# Changing a minibinder against an HxlR-type helix-turn-helix protein

The target, an HTH hxlR-type domain-containing protein from Bacteroidota: MGMKKPIHTIETCNQSIGAVRDALYVLNGKWKLPLIVALSEGPKRFKEIQRALKDITPRVLSKELRELEQNEFVKREVFNTVPVSVIYELTEYSSCLDEVIESLRVFGMKHRERIIGVHHKDPEFALQDEEV

The starting minibinder, 83 residues long: SEEEREKEFEERYKEYAEEFKELRKEFLEFKKKLERRGDKKSKKLIKDVDLWIDVLSRYARTEEGEEVLEELREDFEEFKRRN

Co-folded model of the target and the binder:
């Protein structure tokens, strides 16, 4: 059973370009999708997210979280405890990204395998193993 | 107990609350400096400073607050060196 081929007209191609651009605009940068993947494991505190992503600064993480909140993929819950508890988790709406993330994961694995295969045939790549 | 944990947090917070106030003051002073410059680069950098202020507001009193504040200090000092 194959997927139905889309009908291609000038108008449908233009609509597809716009839709893809809108999706990329909302999911821009290198952090938003990994952040969503990190939260798919369950609710997390700010530093827990930061540790899962590695190499992200608090400023950048706060910006990415705020943008994901604005687009309704992530919600921030604040509990008036001492200390204050701030928890981030995925919204129900974020489930619309499940197929996108799975497709990107599959593509990323296939492309990585292609690139590693090319590098393994390159003598310079074999000589790049270094001791620390 | 919960009451004992709350007291321990408040004692710890007292120890770094001055750094929180100092860092917030430094962010606001740097923002004013950028506002006086008024060029395109400075206007974009103000958005970054506003993000640091936001991080302070959101996380200073959390269990992770001291860690966040220390990392934010380092991030800000490096940012100043580059800009």

The site is rich in positive charge, including target R45, K47, R59, K63, R66 and R76, with nonpolar surface at F46, P58 and the V82–V84 loop. Binder helix 1 lies against that loop, helix 2 crosses target R59, and the following loop and helix 3 face target R45 and K47.

All structures and binding outcomes here are computed predictions, not measurements. Each mutant is made from and compared with the current lead, initially the starting design.

## R58E, E67D and E71L

Problem: In helix 2, binder R58 pairs with target E69, close to target R76. In helix 3, binder E67 touches target K47, while E71 salt-bridges it and hydrogen-bonds target Q50. True or false: R58E, E67D and E71L would cost predicted binding.

Solution: True, predicted binding is lost. Binder E58 and D67 form salt bridges with target R76 and K47, but L71 only rests against target Q50 and P58. Losing E71's polar bonds may outweigh the gains, though no change is isolated.

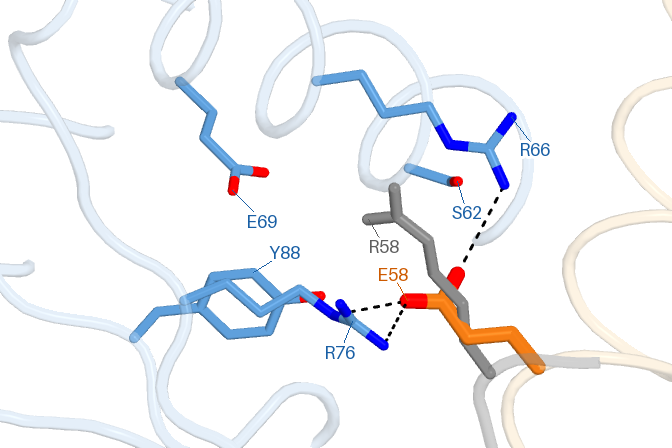
R58E, old side chain gray and new orange, with target E69, R76 and neighbors in blue. In every panel, a dashed line is a polar contact in that particular model; the discussion ignores those that don't recur across predictions.

## R58Q

Problem: Binder R58 sits between an opposite charge, target E69, and a like charge, target R76. Does R58Q reduce predicted affinity?

Solution: No, predicted affinity stays about the same, and the change is not kept. Q58 only grazes the target. Attraction and repulsion disappear together and may roughly cancel.

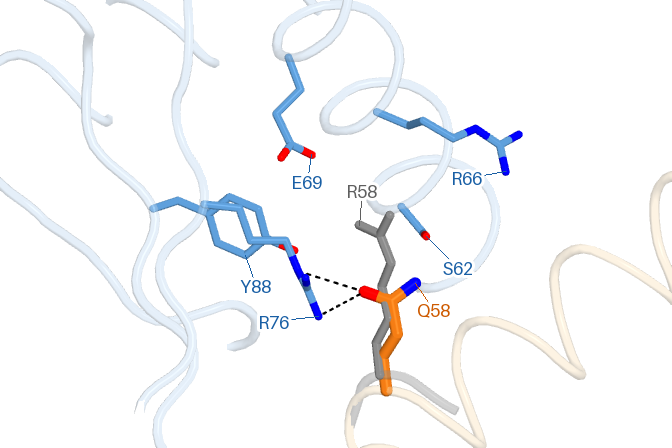
R58Q with target S62, R66, E69, R76 and Y88.

## D48I

Problem: Binder D48, in helix 2, forms a salt bridge with target R59. Is the D48I mutant a poorer predicted binder than the current lead?

Solution: Yes, it is predicted to be poorer. Isoleucine still touches target R59 but cannot offset its charge, suggesting that this arginine prefers an acidic neighbor to a greasy one.

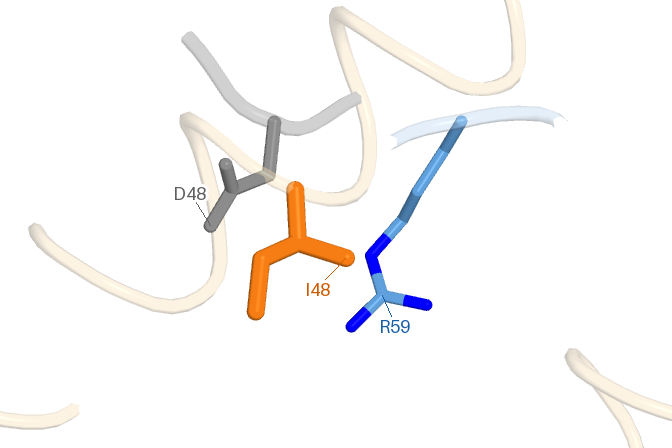
D48I beside target R59.

## L51Y, R58K and R61E

Problem: Binder L51, in helix 2, lies against target R59 and K63. Binder R58 pairs with target E69, and loop residue R61 shares a backbone hydrogen bond with target V84. True or false: L51Y, R58K and R61E would weaken modelled binding.

Solution: True, modelled binding falls sharply. The binder cannot be placed reliably on the target, so no contacts reveal which change is responsible.

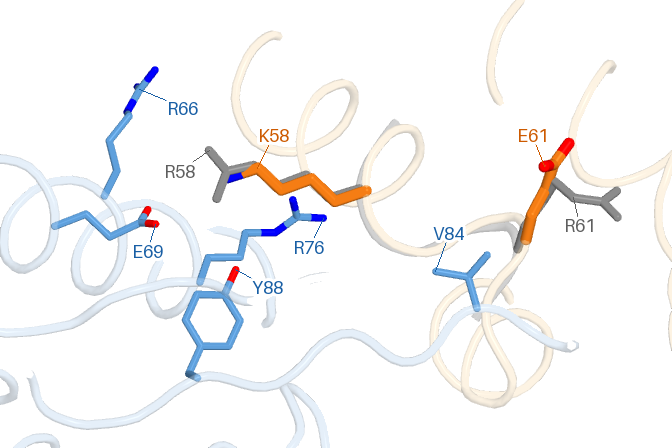
R58K and R61E with target E69, R76 and V84.

## R24L, I46V and V68I

Problem: Binder R24 in helix 1 and I46 in helix 2 make no lasting target contact, while V68 in helix 3 touches target K47. Do R24L, I46V and V68I reduce predicted affinity?

Solution: No, predicted affinity rises, and this mutant becomes the current lead. I68 reaches target F46 as well as K47. Its extra carbon may improve the fit, although the other changes could contribute through the binder's fold.

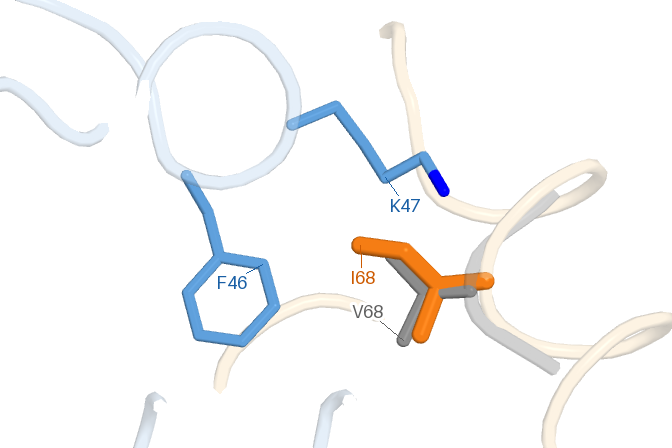
V68I with target F46 and K47.

## R61L, E64Q and L72I

Problem: In the binder's loop, R61 bonds to the backbone of target V84, and E64 lies against target R45 and K47. Binder L72, in helix 3, touches target P58. Is the mutant with R61L, E64Q and L72I a poorer predicted binder?

Solution: Yes, it is predicted to be far poorer. L61 loses the backbone bond and I72 has no stable contact. Q64 hydrogen-bonds the backbone of target F46 and K47 but offers this basic patch no charge. Any of these losses could matter.

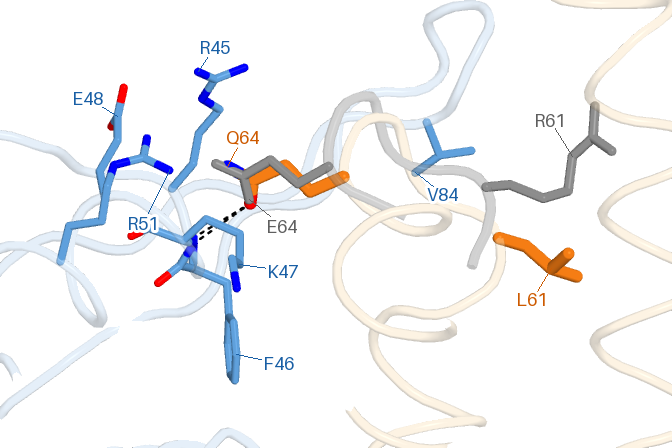
E64Q and R61L with target R45, F46, K47 and V84.

## R5I, E6G and E67G

Problem: In helix 1, binder R5 has no regular partner and E6 touches target V82. Binder E67 now salt-bridges target K47 and R51. True or false: R5I, E6G and E67G would cost predicted binding.

Solution: True, and the predicted loss is large. The new residues merely brush target P83, V82 and K47, respectively. Glycine removes side-chain contacts and tends to destabilize helices, both plausible causes.

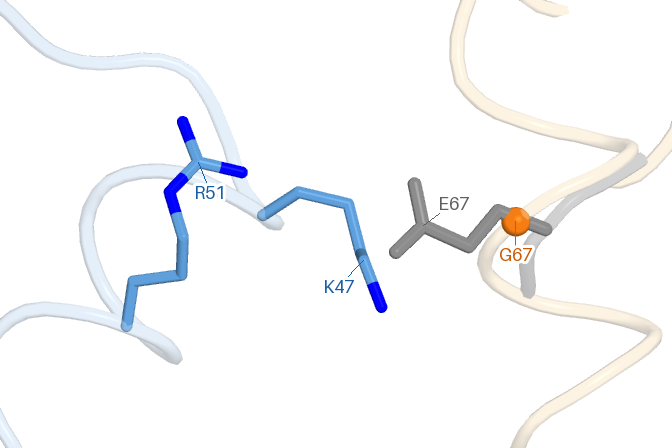
E67G with target K47 and R51.

## E71F

Problem: Binder E71 salt-bridges target K47, hydrogen-bonds target Q50 and rests on target P58. Does E71F reduce predicted affinity?

Solution: Yes, predicted affinity drops greatly. F71 keeps only the contact with target P58, and a new bridge from binder D75 to target R59 does not compensate. This single change suggests that glutamate's polar bonds are worth much more here than nonpolar bulk.

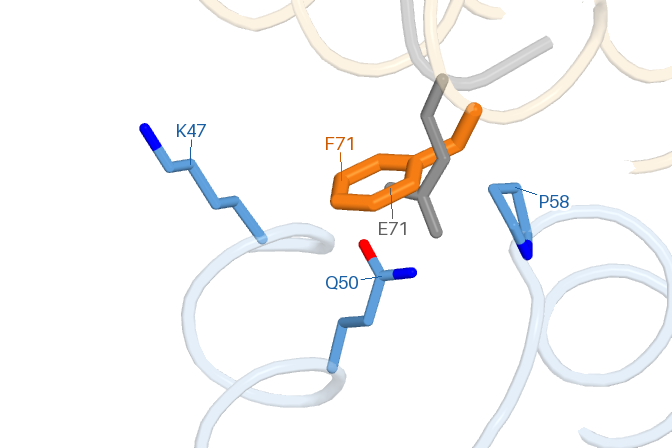
E71F with target K47, Q50 and P58.

## W52D, D54N and E64D

Problem: In helix 2, binder W52 lies on target R59, and D54 bonds to target S62 and R66. Binder E64 touches target R45 and K47. Is the mutant with W52D, D54N and E64D a poorer predicted binder?

Solution: No, it is a better predicted binder and becomes the current lead. Binder D52 salt-bridges target R59, and the shorter D64 salt-bridges target R45, while N54 holds only a hydrogen bond to target R66. The new charge pairs probably help, but their effects cannot be separated.

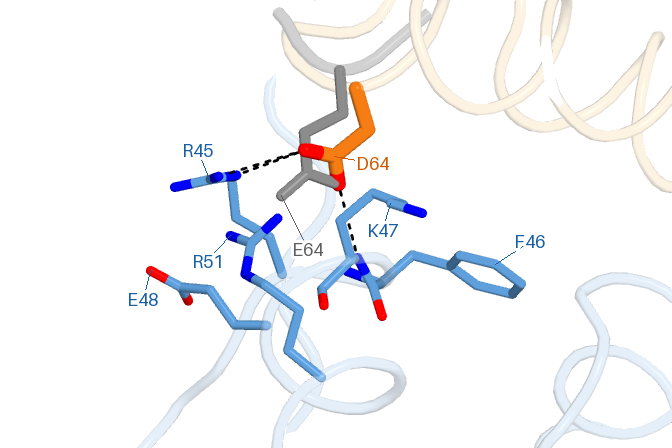
E64D with target R45, F46 and K47.

## D52E, E71M and F79Q

Problem: Binder D52 pairs with target R59, which F79 in helix 3 just grazes. Binder E71 bonds to target K47 and Q50. True or false: D52E, E71M and F79Q would weaken computed binding.

Solution: True, computed binding is much weaker. E52 keeps the salt bridge, Q79 makes no lasting contact, and M71 touches target Q50 and P58 without polar bonds. Given E71F, position 71 is the likeliest cause.

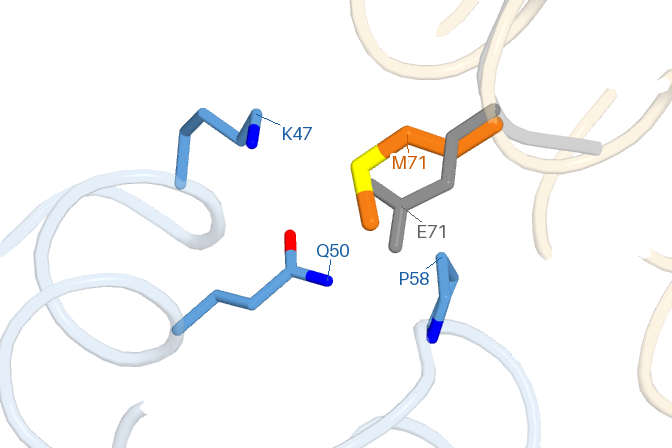
E71M with target K47, Q50 and P58.

## D48G

Problem: Binder D48 holds target R59 through packing, a salt bridge and a backbone hydrogen bond. Does D48G reduce predicted affinity?

Solution: No, predicted affinity is about unchanged, and the current lead keeps D48. Glycine retains only the backbone bond. Binder D52, absent when D48I was tried, may now satisfy target R59, or isoleucine's bulk may have been the earlier trouble.

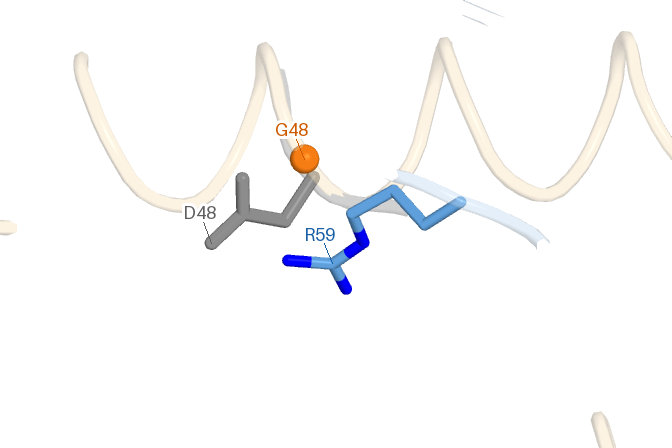
D48G beside target R59.

## L51T

Problem: Binder L51 lies against target R59 and K63. Is the L51T mutant a poorer predicted binder?

Solution: No, it is predicted to bind better and becomes the current lead. T51 touches only target R59. Elsewhere, binder Y59 gains contact with target V86, while binder I68 leaves target F46 and K47. A smaller, polar residue may suit these charged surroundings and let helix 2 settle differently, though the contacts alone do not explain the gain.

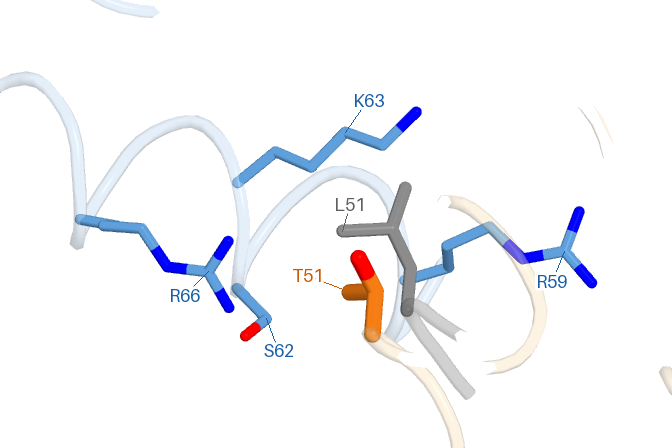
L51T with target R59, S62, K63 and R66.

## F9M, D48W and F79T

Problem: Binder F9, in helix 1, covers target V82 and P83. Binder D48 now bridges target R59 and K63, and binder F79 rests on target R59. True or false: F9M, D48W and F79T would cost predicted binding.

Solution: True, much predicted binding is lost. M9 hardly reaches the target loop, W48 touches target R59 without either salt bridge, and T79 loses contact. Weakening two separate patches probably explains the drop.

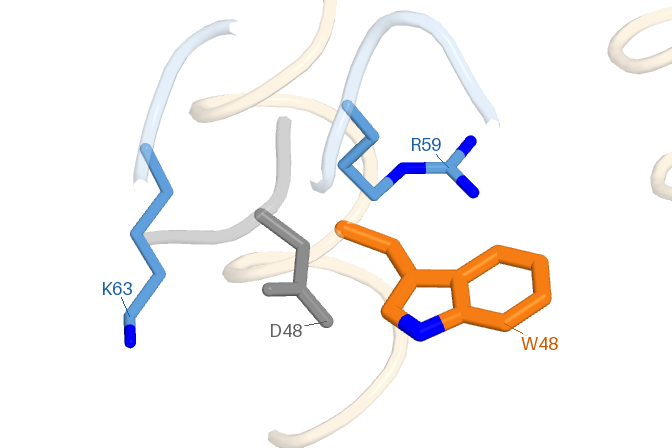
D48W with target R59 and K63.

## F9I

Problem: The ring of binder F9 sits against target V82 and P83. Does F9I alone reduce predicted affinity?

Solution: Yes, predicted affinity falls steeply. I9 only skims both residues, and binder E6 also loses target V82, although binder Y13 picks up target P83. Being nonpolar is apparently not enough: the loop seems to need the ring's reach and flat face.

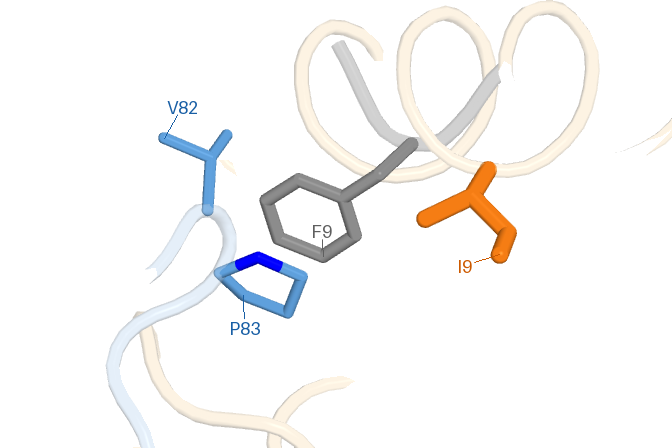
F9I with target V82 and P83.

## E63F

Problem: Binder E63, in the loop, salt-bridges target R45. Is the E63F mutant a poorer predicted binder?

Solution: Yes, a far poorer one in the prediction. F63 instead meets target P83 and the backbone of V84, while binder E6 loses target V82 and binder D48 loses its bridge to target R59. R58Q also broke the bridge to target R45 at no clear cost, so the ring may do additional harm by shifting the binder.

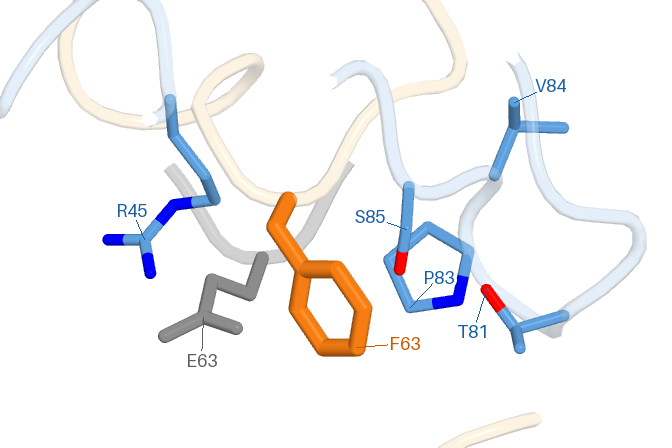
E63F with target R45, P83 and V84.

## E6Q, F9Y and D48R

Problem: Binder E6 touches target V82, F9 covers target V82 and P83, and binder D48 pairs with target R59 and K63. True or false: E6Q, F9Y and D48R would weaken modelled binding.

Solution: True, modelled binding is far weaker. Y9 keeps both ring contacts, but Q6 nearly loses target V82, and R48 puts a positive charge beside target R59. Repulsion is a likely contributor, though it is not tested alone.

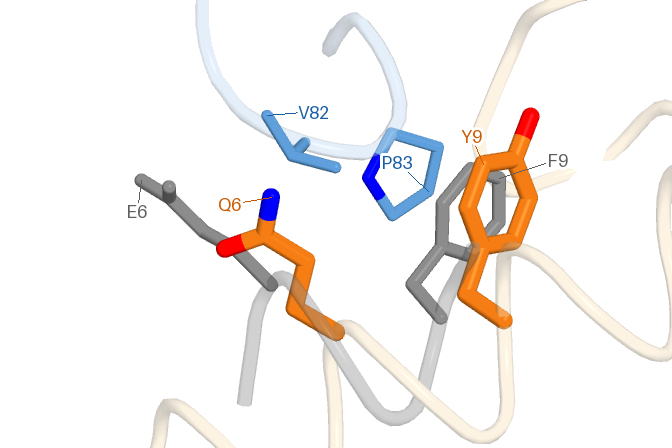
F9Y and E6Q with target V82 and P83.

## E67M

Problem: Binder E67 lies along target K47 and salt-bridges it. Does E67M reduce predicted affinity?

Solution: No, predicted affinity holds about level, and the change is not kept. M67 still lies along target K47. The charge may be dispensable because binder E71 also pairs with that lysine.

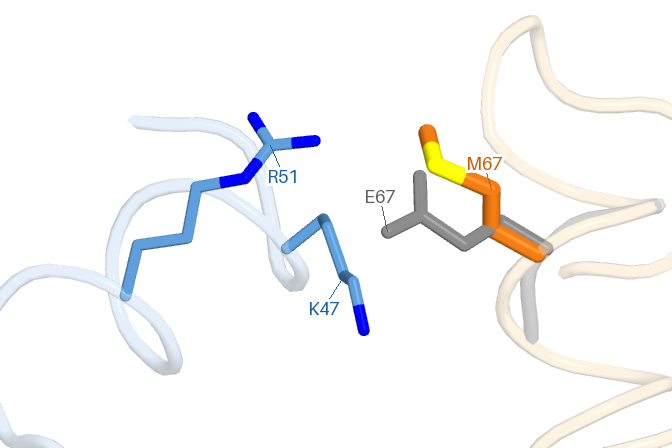
E67M with target K47 and R51.

## The final design

The best design is the lead reached with L51T. It carries R24L, I46V, L51T, W52D, D54N, E64D and V68I, and is predicted to bind far better than the start, with a confidently modelled interface.

Its sequence: SEEEREKEFEERYKEYAEEFKELLKEFLEFKKKLERRGDKKSKKLVKDVDTDINVLSRYARTEDGEEILEELREDFEEFKRRN

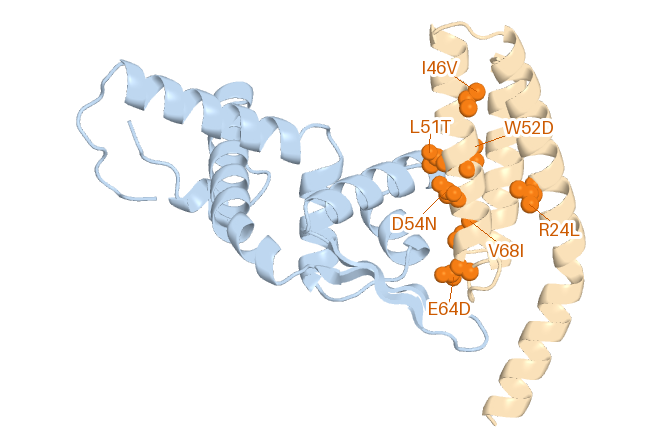
The final complex, target pale blue and binder pale orange, with side chains that differ from the start as orange spheres.

## What this target wants from a binder

The predictions favor acidic side chains facing the target's basic ones. Single changes support binder E71, against target K47 and Q50, and binder E63, near target R45. Aspartates at binder 52 and 64, facing target R59 and R45, are favored as part of a group.

They also favor an aromatic ring at binder 9, over target V82 and P83, and a small threonine at 51. Binder V55 on target P58 and binder Y59 on target F46, V86 and Y88 supply further packing, though neither is varied. Binder 48, 58 and 67 can each give up their charge in at least one mutant.

The predictions disfavor nonpolar replacements at binder 71, phenylalanine at 63, and isoleucine at 9 or 48. Less directly, combined changes argue against tryptophan or arginine at 48, glycines at both 6 and 67, and disturbing the backbone bond between binder 61 and target V84.